Researcher: The target is a SnoaL-like domain-containing protein from Actinomycetota, and the site lies mostly on its beta strands.

Its sequence is: MTNSNAAALKAAFAAADEGNPVPLVELYSDEMTWAGFTLEGTLRLYTKVEFLEAFGVLAKLDESRNEVVSVDVVGDDLVTANVRAYRRLAELELDTTIVMTHRFEDGKVTRGTDMCSATFEEFWAKTGLSV

The starting design, a 90-residue minibinder, is: SEGMTAAEMKAELLKLIAEGKTDDALIMYAELADKLEDRLEELQAELKALGNGPGEERKKVKAQIADTKAQIMDAKKIFMAYLEKVAAEQ

Predicted complex (target, then binder):
């Protein structure tokens, strides 16, 4: 099922994978929060600025891709995506699934959340980079 | 899902997982996570509004924040473990 918010999200991720993060950054409301977790496994609400700084750490990797494999629209405003995440730094490699849910309001993301595997956490711990 | 408490959503999530209804379980997980994250934002705003107010009231709100975070992490771990199991069975 195609939804304008879902379509915008897929396009923004595709653009970011091609080196253009602007559609994704603009899709996020300035008041957005991201509910993620630290490498120590604790939950944190990030501001948009904090999240973008963490997202920018991906530029330090040798390769980083986020392929939206599927999307589901949930309720009026939620878009849940299964994202195949590939990461590589030298010999360290990650190929895993991230489940991301984005809440939209008036065409902008006001909350994001993700769910990651233990191998995702292990990868980032081994890189020594922060997220 | 409308009108369900977080506890009822978790119970339904576990039921859907047991029945192997992955798409329905994903929807229930997303709704549960959203509800708990709304609650967490509300509690953090409440704590900020209390400032240097009564220590007992702040302690109660902090306990509620910790409990809400634990419920979010529990829901995430439950559903991620299920998805990993489904992927391994493919």
């Amino acid at each position: 099922m195609t939804n304008s918010n879902a379509a915008a999200l897929k396009a923004a991720f595709a653009a970011a994978d091609e080196g253009n993060p602007v559609p994704l950054v603009e899709l996020y409301s300035d008041e957005m929060t991201w509910a993620g977790f630290t490498l120590e496994g604790t939950l944190r609400l990030y501001t948009k600025v904090e999240f973008l700084e963490a997202f920018g750490v991906l530029a330090k990797l040798d390769e980083s891709r986020n392929e939206v494999v599927s999307v589901d629209v949930v309720g009026d405003d939620l878009v849940t995506a299964n994202v195949r995440a590939y990461r590589r730094l030298a010999e360290l490699e990650l190929d895993t699934t991230i489940v991301m849910t984005h809440r939209f309001e008036d065409g902008k993301v006001t909350r994001g959340t993700d769910m990651c595997s233990a191998t995702f956490e292990e990868f980032w711990a081994k890189t020594g980079l922060s997220v | 899902s409308e009108g369900m408490t977080a506890a009822e959503m978790k119970a339904e999530l576990l039921k859907l997982i047991a029945e192997g209804k992955t798409d329905d379980a994903l929807i229930m997980y997303a709704e549960l996570a959203d509800k708990l994250e709304d609650r967490l934002e509300e509690l953090q705003a409440e704590l900020k509004a209390l400032g240097n107010g009564p220590g007992e009231e702040r302690k109660k709100v902090k306990a509620q924040i910790a409990d809400t975070k634990a419920q979010i992490m529990d829901a995430k771990k439950i559903f991620m473990a299920y998805l990993e199991k489904v992927a391994a069975e493919q």

Modeller: The binder meets those strands with its second and third helices. All structures and outcomes here are computed predictions about that interface, not measurements.

Researcher: Binder Glu37, in helix 2, touches target Ala35, Arg111 and Thr113, and hydrogen-bonds to that threonine. Is Glu37 to Ile worth synthesizing for tighter binding?

Modeller: Yes, predicted binding improves, making this the current lead. Isoleucine keeps those neighbours without the hydrogen bond, suggesting that nonpolar packing matters more here.

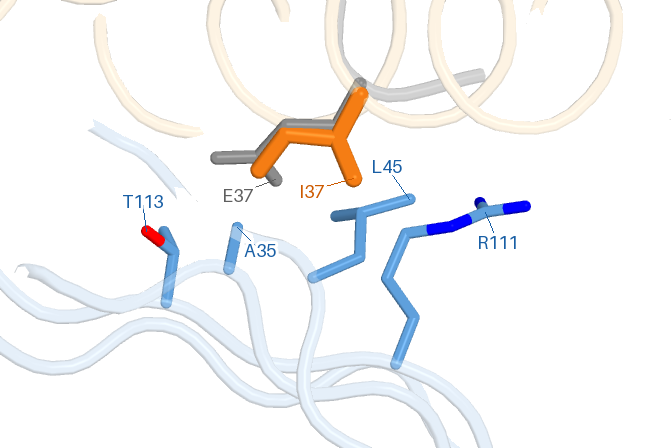
Glu37 to Ile, old side chain gray and new orange, with target Ala35, Arg111 and Thr113 in blue. Only one of the repeated predictions is pictured each time, with dashes for its possible hydrogen bonds; the description keeps to bonds found in a majority of the models.

Researcher: Does changing that same residue, Ile37 to Met, reduce the binder's hold?

Modeller: Yes, the modelled hold weakens. Methionine keeps target Ala35 and Arg111 but misses Thr113. A flexible chain may fit less snugly than a branched one.

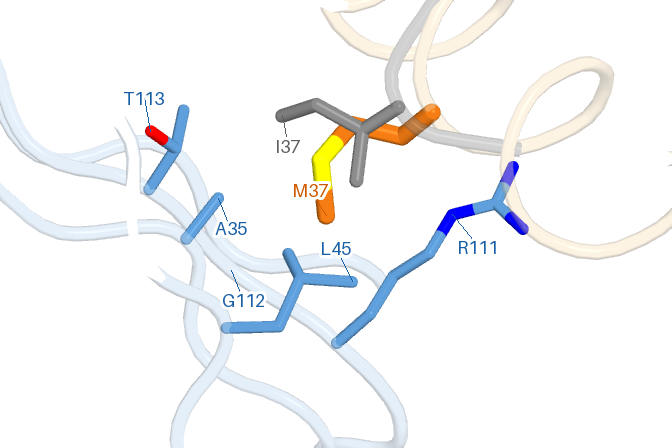
Ile37 to Met, with target Ala35, Arg111 and Thr113.

Researcher: Binder Asp34, in helix 2, touches target Leu78 and forms salt bridges with Arg103 and Arg111. How would Asp34 to Val fare?

Modeller: It is predicted to do worse than the current lead. Valine still meets Leu78 but cannot pair with the arginines, which probably explains the loss.

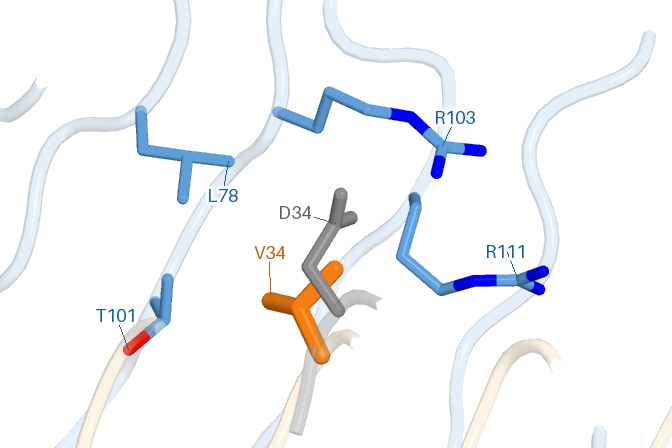
Asp34 to Val, with target Leu78, Arg103 and Arg111.

Researcher: In helix 3, binder Lys69 lies against target Leu43 and hydrogen-bonds to its backbone. Is Lys69 to Leu worth making?

Modeller: No, it is expected to bind far worse. Leucine preserves the packing, but its side chain cannot donate a hydrogen bond. Binder Lys76 also loses its bond to target Thr113, and both losses may contribute.

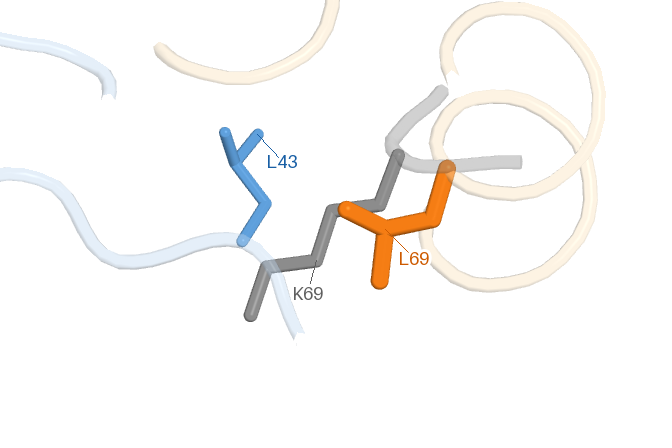
Lys69 to Leu, with target Leu43.

Researcher: Binder Lys76, also in helix 3, touches target Phe37 and Met115 and hydrogen-bonds to Thr113 and the Asp114 backbone. Does Lys76 to Met loosen the hold?

Modeller: Yes, the predicted hold is reduced. Methionine rests against target Phe37, Met115 and Cys116, but that packing apparently cannot replace the amine's hydrogen bonds.

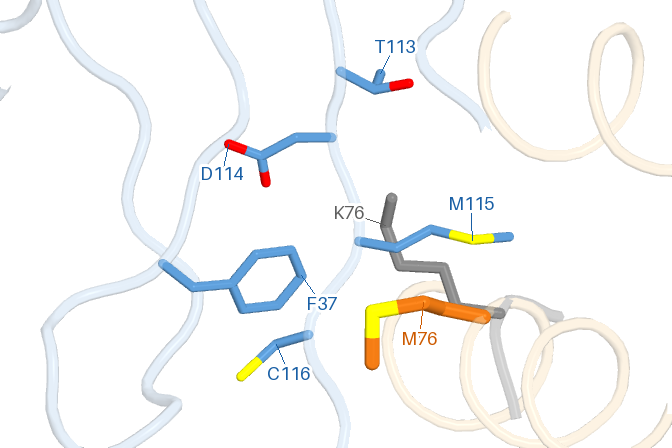
Lys76 to Met, with target Phe37, Thr113, Asp114, Met115 and Cys116.

Researcher: Were the binder to carry Ile37 to Tyr, where isoleucine meets target Ala35, Arg111 and Thr113, how would it compare?

Modeller: Far worse than the current lead, by prediction. Tyrosine trades Thr113 for target Leu45, and binder Lys76 loses its hydrogen bonds. The ring may be too bulky, disturbing its surroundings.

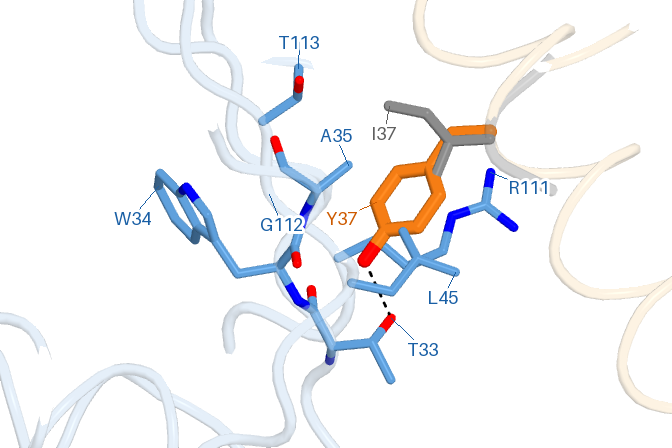
Ile37 to Tyr, with target Ala35, Leu45, Arg111 and Thr113.

Researcher: Binder Glu41, in helix 2, has a hydrogen bond to target Thr33 and a salt bridge to Arg111. Is Glu41 to Asp worth synthesizing?

Modeller: No, computed binding is far worse, and the mutant cannot be placed reliably on the target. The charge is unchanged, so aspartate's shorter reach is a plausible cause.

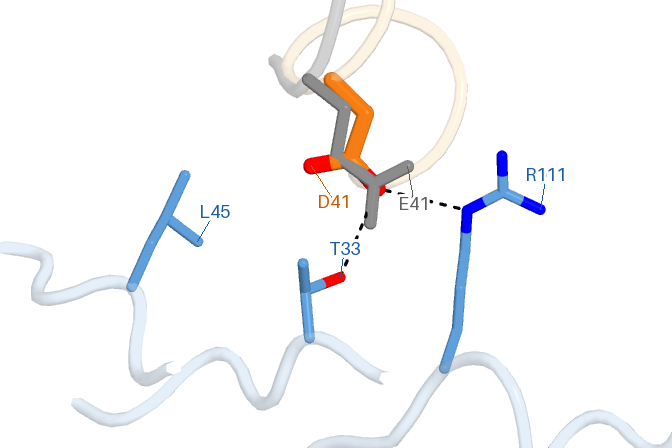
Glu41 to Asp, with target Thr33, Leu45 and Arg111.

Researcher: Binder Met73, in helix 3, rests on target Phe37. Does Met73 to Arg weaken the grip?

Modeller: Yes, the predicted grip is much weaker. Arginine still touches Phe37, so the contacts do not explain it. Placing a charge against a hydrophobic patch may be costly.

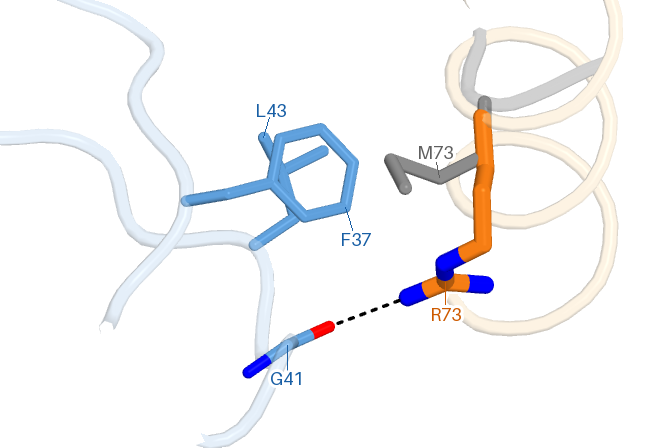
Met73 to Arg, with target Phe37, Gly41 and Leu43.

Researcher: How would Lys76 to Leu fare, replacing the binder lysine that bonds to target Thr113 and Asp114?

Modeller: It is expected to fall far below the current lead. No trustworthy bound arrangement emerges, but leucine lacks both the amine and lysine's reach, which probably matters.

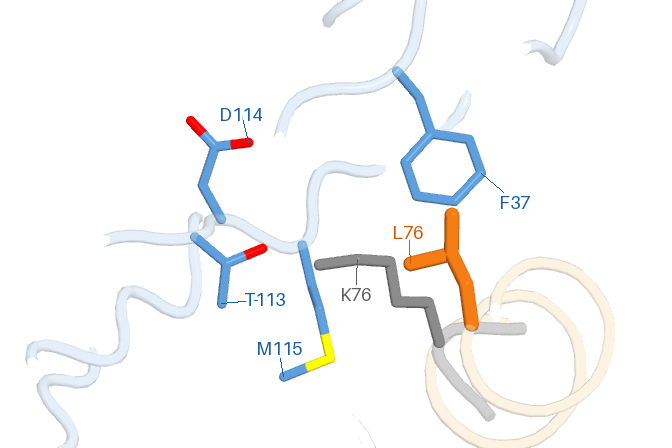
Lys76 to Leu, with target Phe37, Thr113, Asp114 and Met115.

Researcher: Back at binder Ile37, against target Ala35, Arg111 and Thr113, is Ile37 to Thr worth making?

Modeller: No, predicted binding drops sharply, leaving the complex too uncertain to read contacts from. Threonine is branched like isoleucine but smaller and polar, so branching alone seems insufficient.

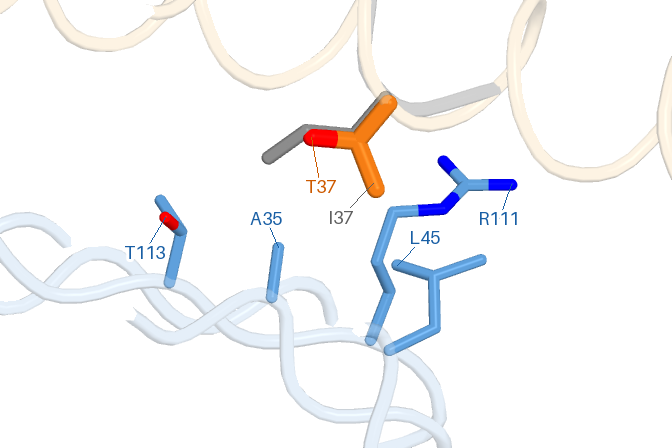
Ile37 to Thr, with target Ala35, Leu45, Arg111 and Thr113.

Researcher: Binder Thr22, in helix 2, has no consistent contact with the target. Does Thr22 to Val reduce the hold?

Modeller: Yes, the computed hold is reduced. Valine also stays clear of the target, and although binder Glu41 gains packing against target Thr33, the contacts offer no clear explanation.

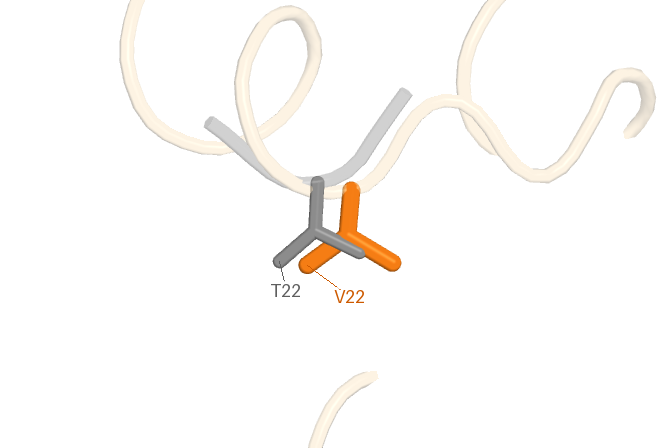
Thr22 to Val, with no target residue near enough to draw.

Researcher: Suppose the binder carries Asp34 to Tyr, replacing the partner of target Arg103 and Arg111. How does it fare?

Modeller: Far worse in the prediction, with no dependable placement on the target. As with valine, the negative charge is gone, and the large ring may add crowding.

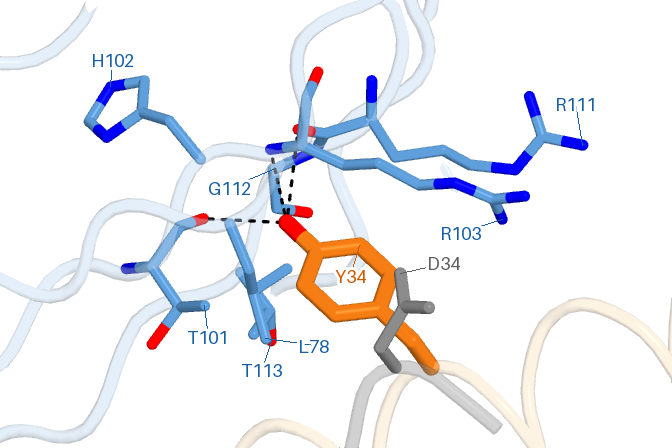
Asp34 to Tyr, with target Leu78, Arg103 and Arg111.

Researcher: Is Lys76 to Gln worth synthesizing, given that binder lysine's bonds to target Thr113 and Asp114?

Modeller: No, it is predicted to bind far worse, and its docking is uncertain. Glutamine can donate hydrogen bonds but is shorter and neutral, so this spot seems to need lysine's charge and length.

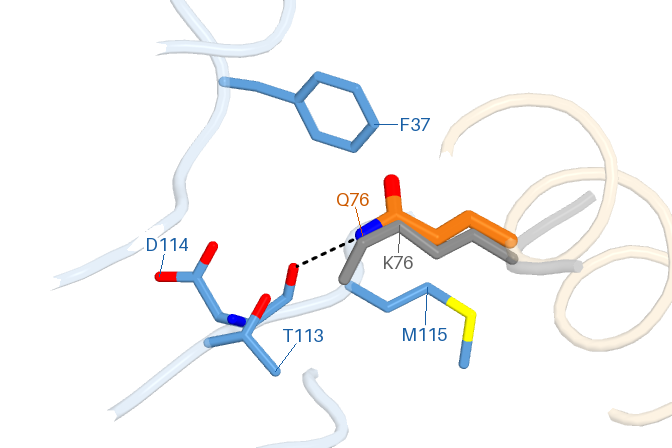
Lys76 to Gln, with target Phe37, Thr113, Asp114 and Met115.

Researcher: Binder Glu41 pairs with target Thr33 and Arg111. Does Glu41 to Met loosen the hold?

Modeller: No, the modelled hold becomes firmer, and this mutant, which retains Ile37, becomes the current lead. Methionine lies against both Thr33 and Arg111. Taken with the aspartate result, that suggests reach and packing count for more than charge here.

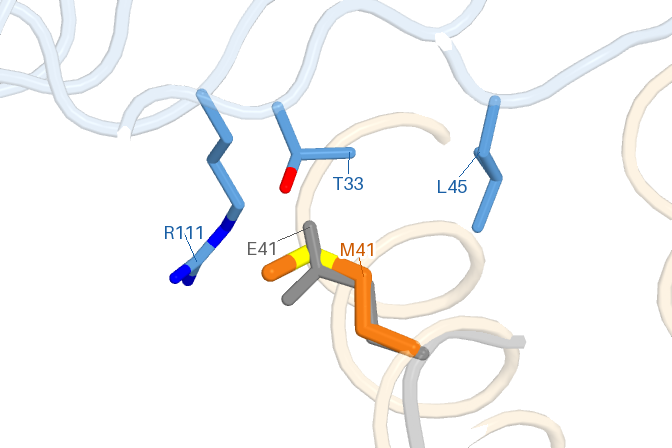
Glu41 to Met, with target Thr33, Leu45 and Arg111.

Researcher: On this background, binder Thr22 still has no regular target partner. How would Thr22 to Val fare now?

Modeller: Predicted binding is on par with the current lead, so threonine stays. Valine again makes no lasting contact, and its earlier penalty may reflect context or noise in the predictions.

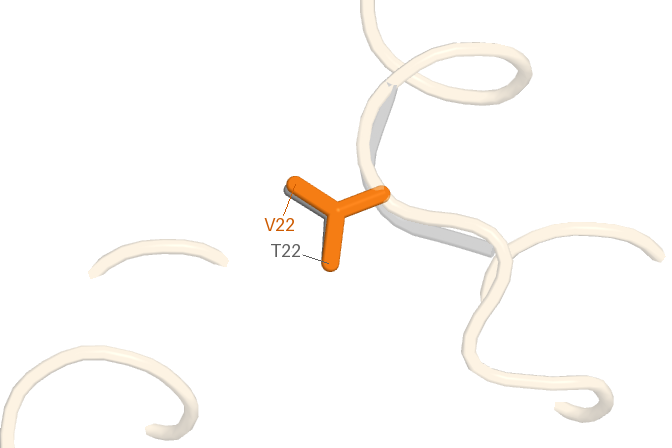
Thr22 to Val, with no target residue close enough to show.

Researcher: Binder Met80, in helix 3, covers target Met115, Cys116 and Ser117. Is Met80 to Trp worth making?

Modeller: Probably not; computed binding looks unchanged, so methionine stays. Tryptophan covers the same residues, suggesting there is room for bulk but little reward.

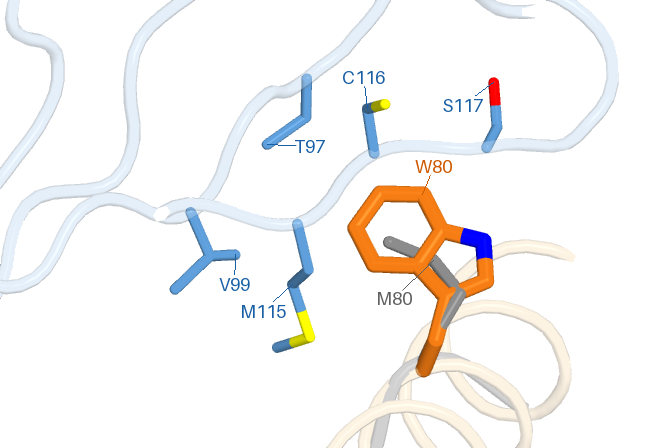
Met80 to Trp, with target Met115, Cys116 and Ser117.

Researcher: Next door, binder Phe79 touches target Met115. Does Phe79 to Ile reduce the hold?

Modeller: No, the predicted hold is about the same, and the mutation is not kept. Isoleucine loses steady contact with the target. Gains elsewhere, including binder Tyr29 against target Thr101 and binder Ala30 against target Leu78, may compensate.

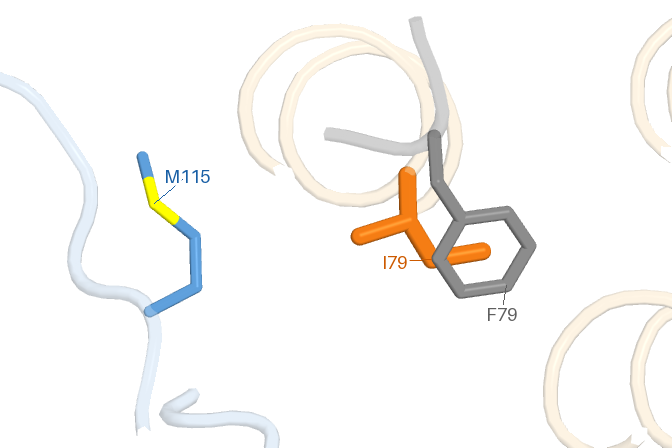
Phe79 to Ile, with target Met115.

Researcher: Binder Glu31, in helix 2, sits against target Val74. Were the binder to carry Glu31 to Asp, how would it compare?

Modeller: It is predicted to do far better and becomes the current lead. Aspartate forms a salt bridge with target Arg103. Binder Asp23 and Leu26 now meet target Val74, and binder Ile27 reaches target Leu78, though binder residues 34, 37 and 38 lose some packing. The shorter acid may let the helix settle differently, with its charge beside an arginine instead of a nonpolar valine.

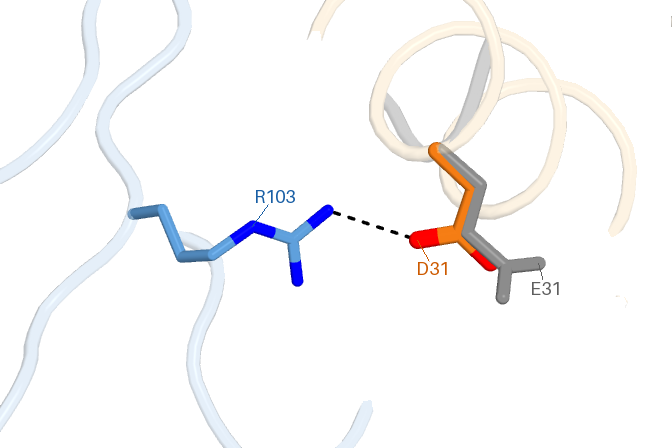
Glu31 to Asp, with target Arg103 and the old binder laid onto the new pose.

Researcher: Which design is best overall?

Modeller: The one combining Glu31 to Asp, Glu37 to Ile and Glu41 to Met. Its predicted binding is far better than the starting design's, and its interface is modelled with confidence.

Its sequence is: SEGMTAAEMKAELLKLIAEGKTDDALIMYADLADKLIDRLMELQAELKALGNGPGEERKKVKAQIADTKAQIMDAKKIFMAYLEKVAAEQ

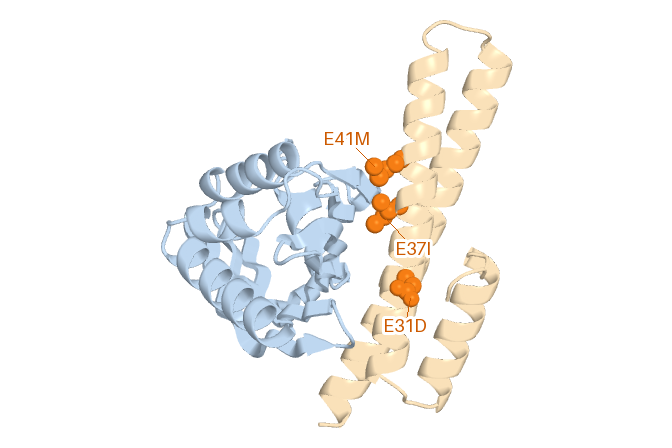
The final complex, target pale blue and binder pale orange, with binder Asp31, Ile37 and Met41 as orange spheres.

Researcher: What does this target want from a binder?

Modeller: On binder helix 2, the predictions favor aspartates at 31 and 34, which together with Asp38 face the positive patch of target Arg103 and Arg111. Beside them, they favor a medium, branched hydrophobe, isoleucine, at binder position 37, and methionine's long nonpolar chain at 41 to reach target Thr33.

On helix 3, they favor lysines at 69 and 76, whose amines bond to the target's backbone, and methionine at 73 against target Phe37. Binder positions 79 and 80 each tolerate the alternative hydrophobe tried, without gain.

They argue against removing the acid at binder position 34, replacing either lysine, putting arginine at 73, shortening 41 to aspartate, or giving 37 a flexible, aromatic or small polar side chain.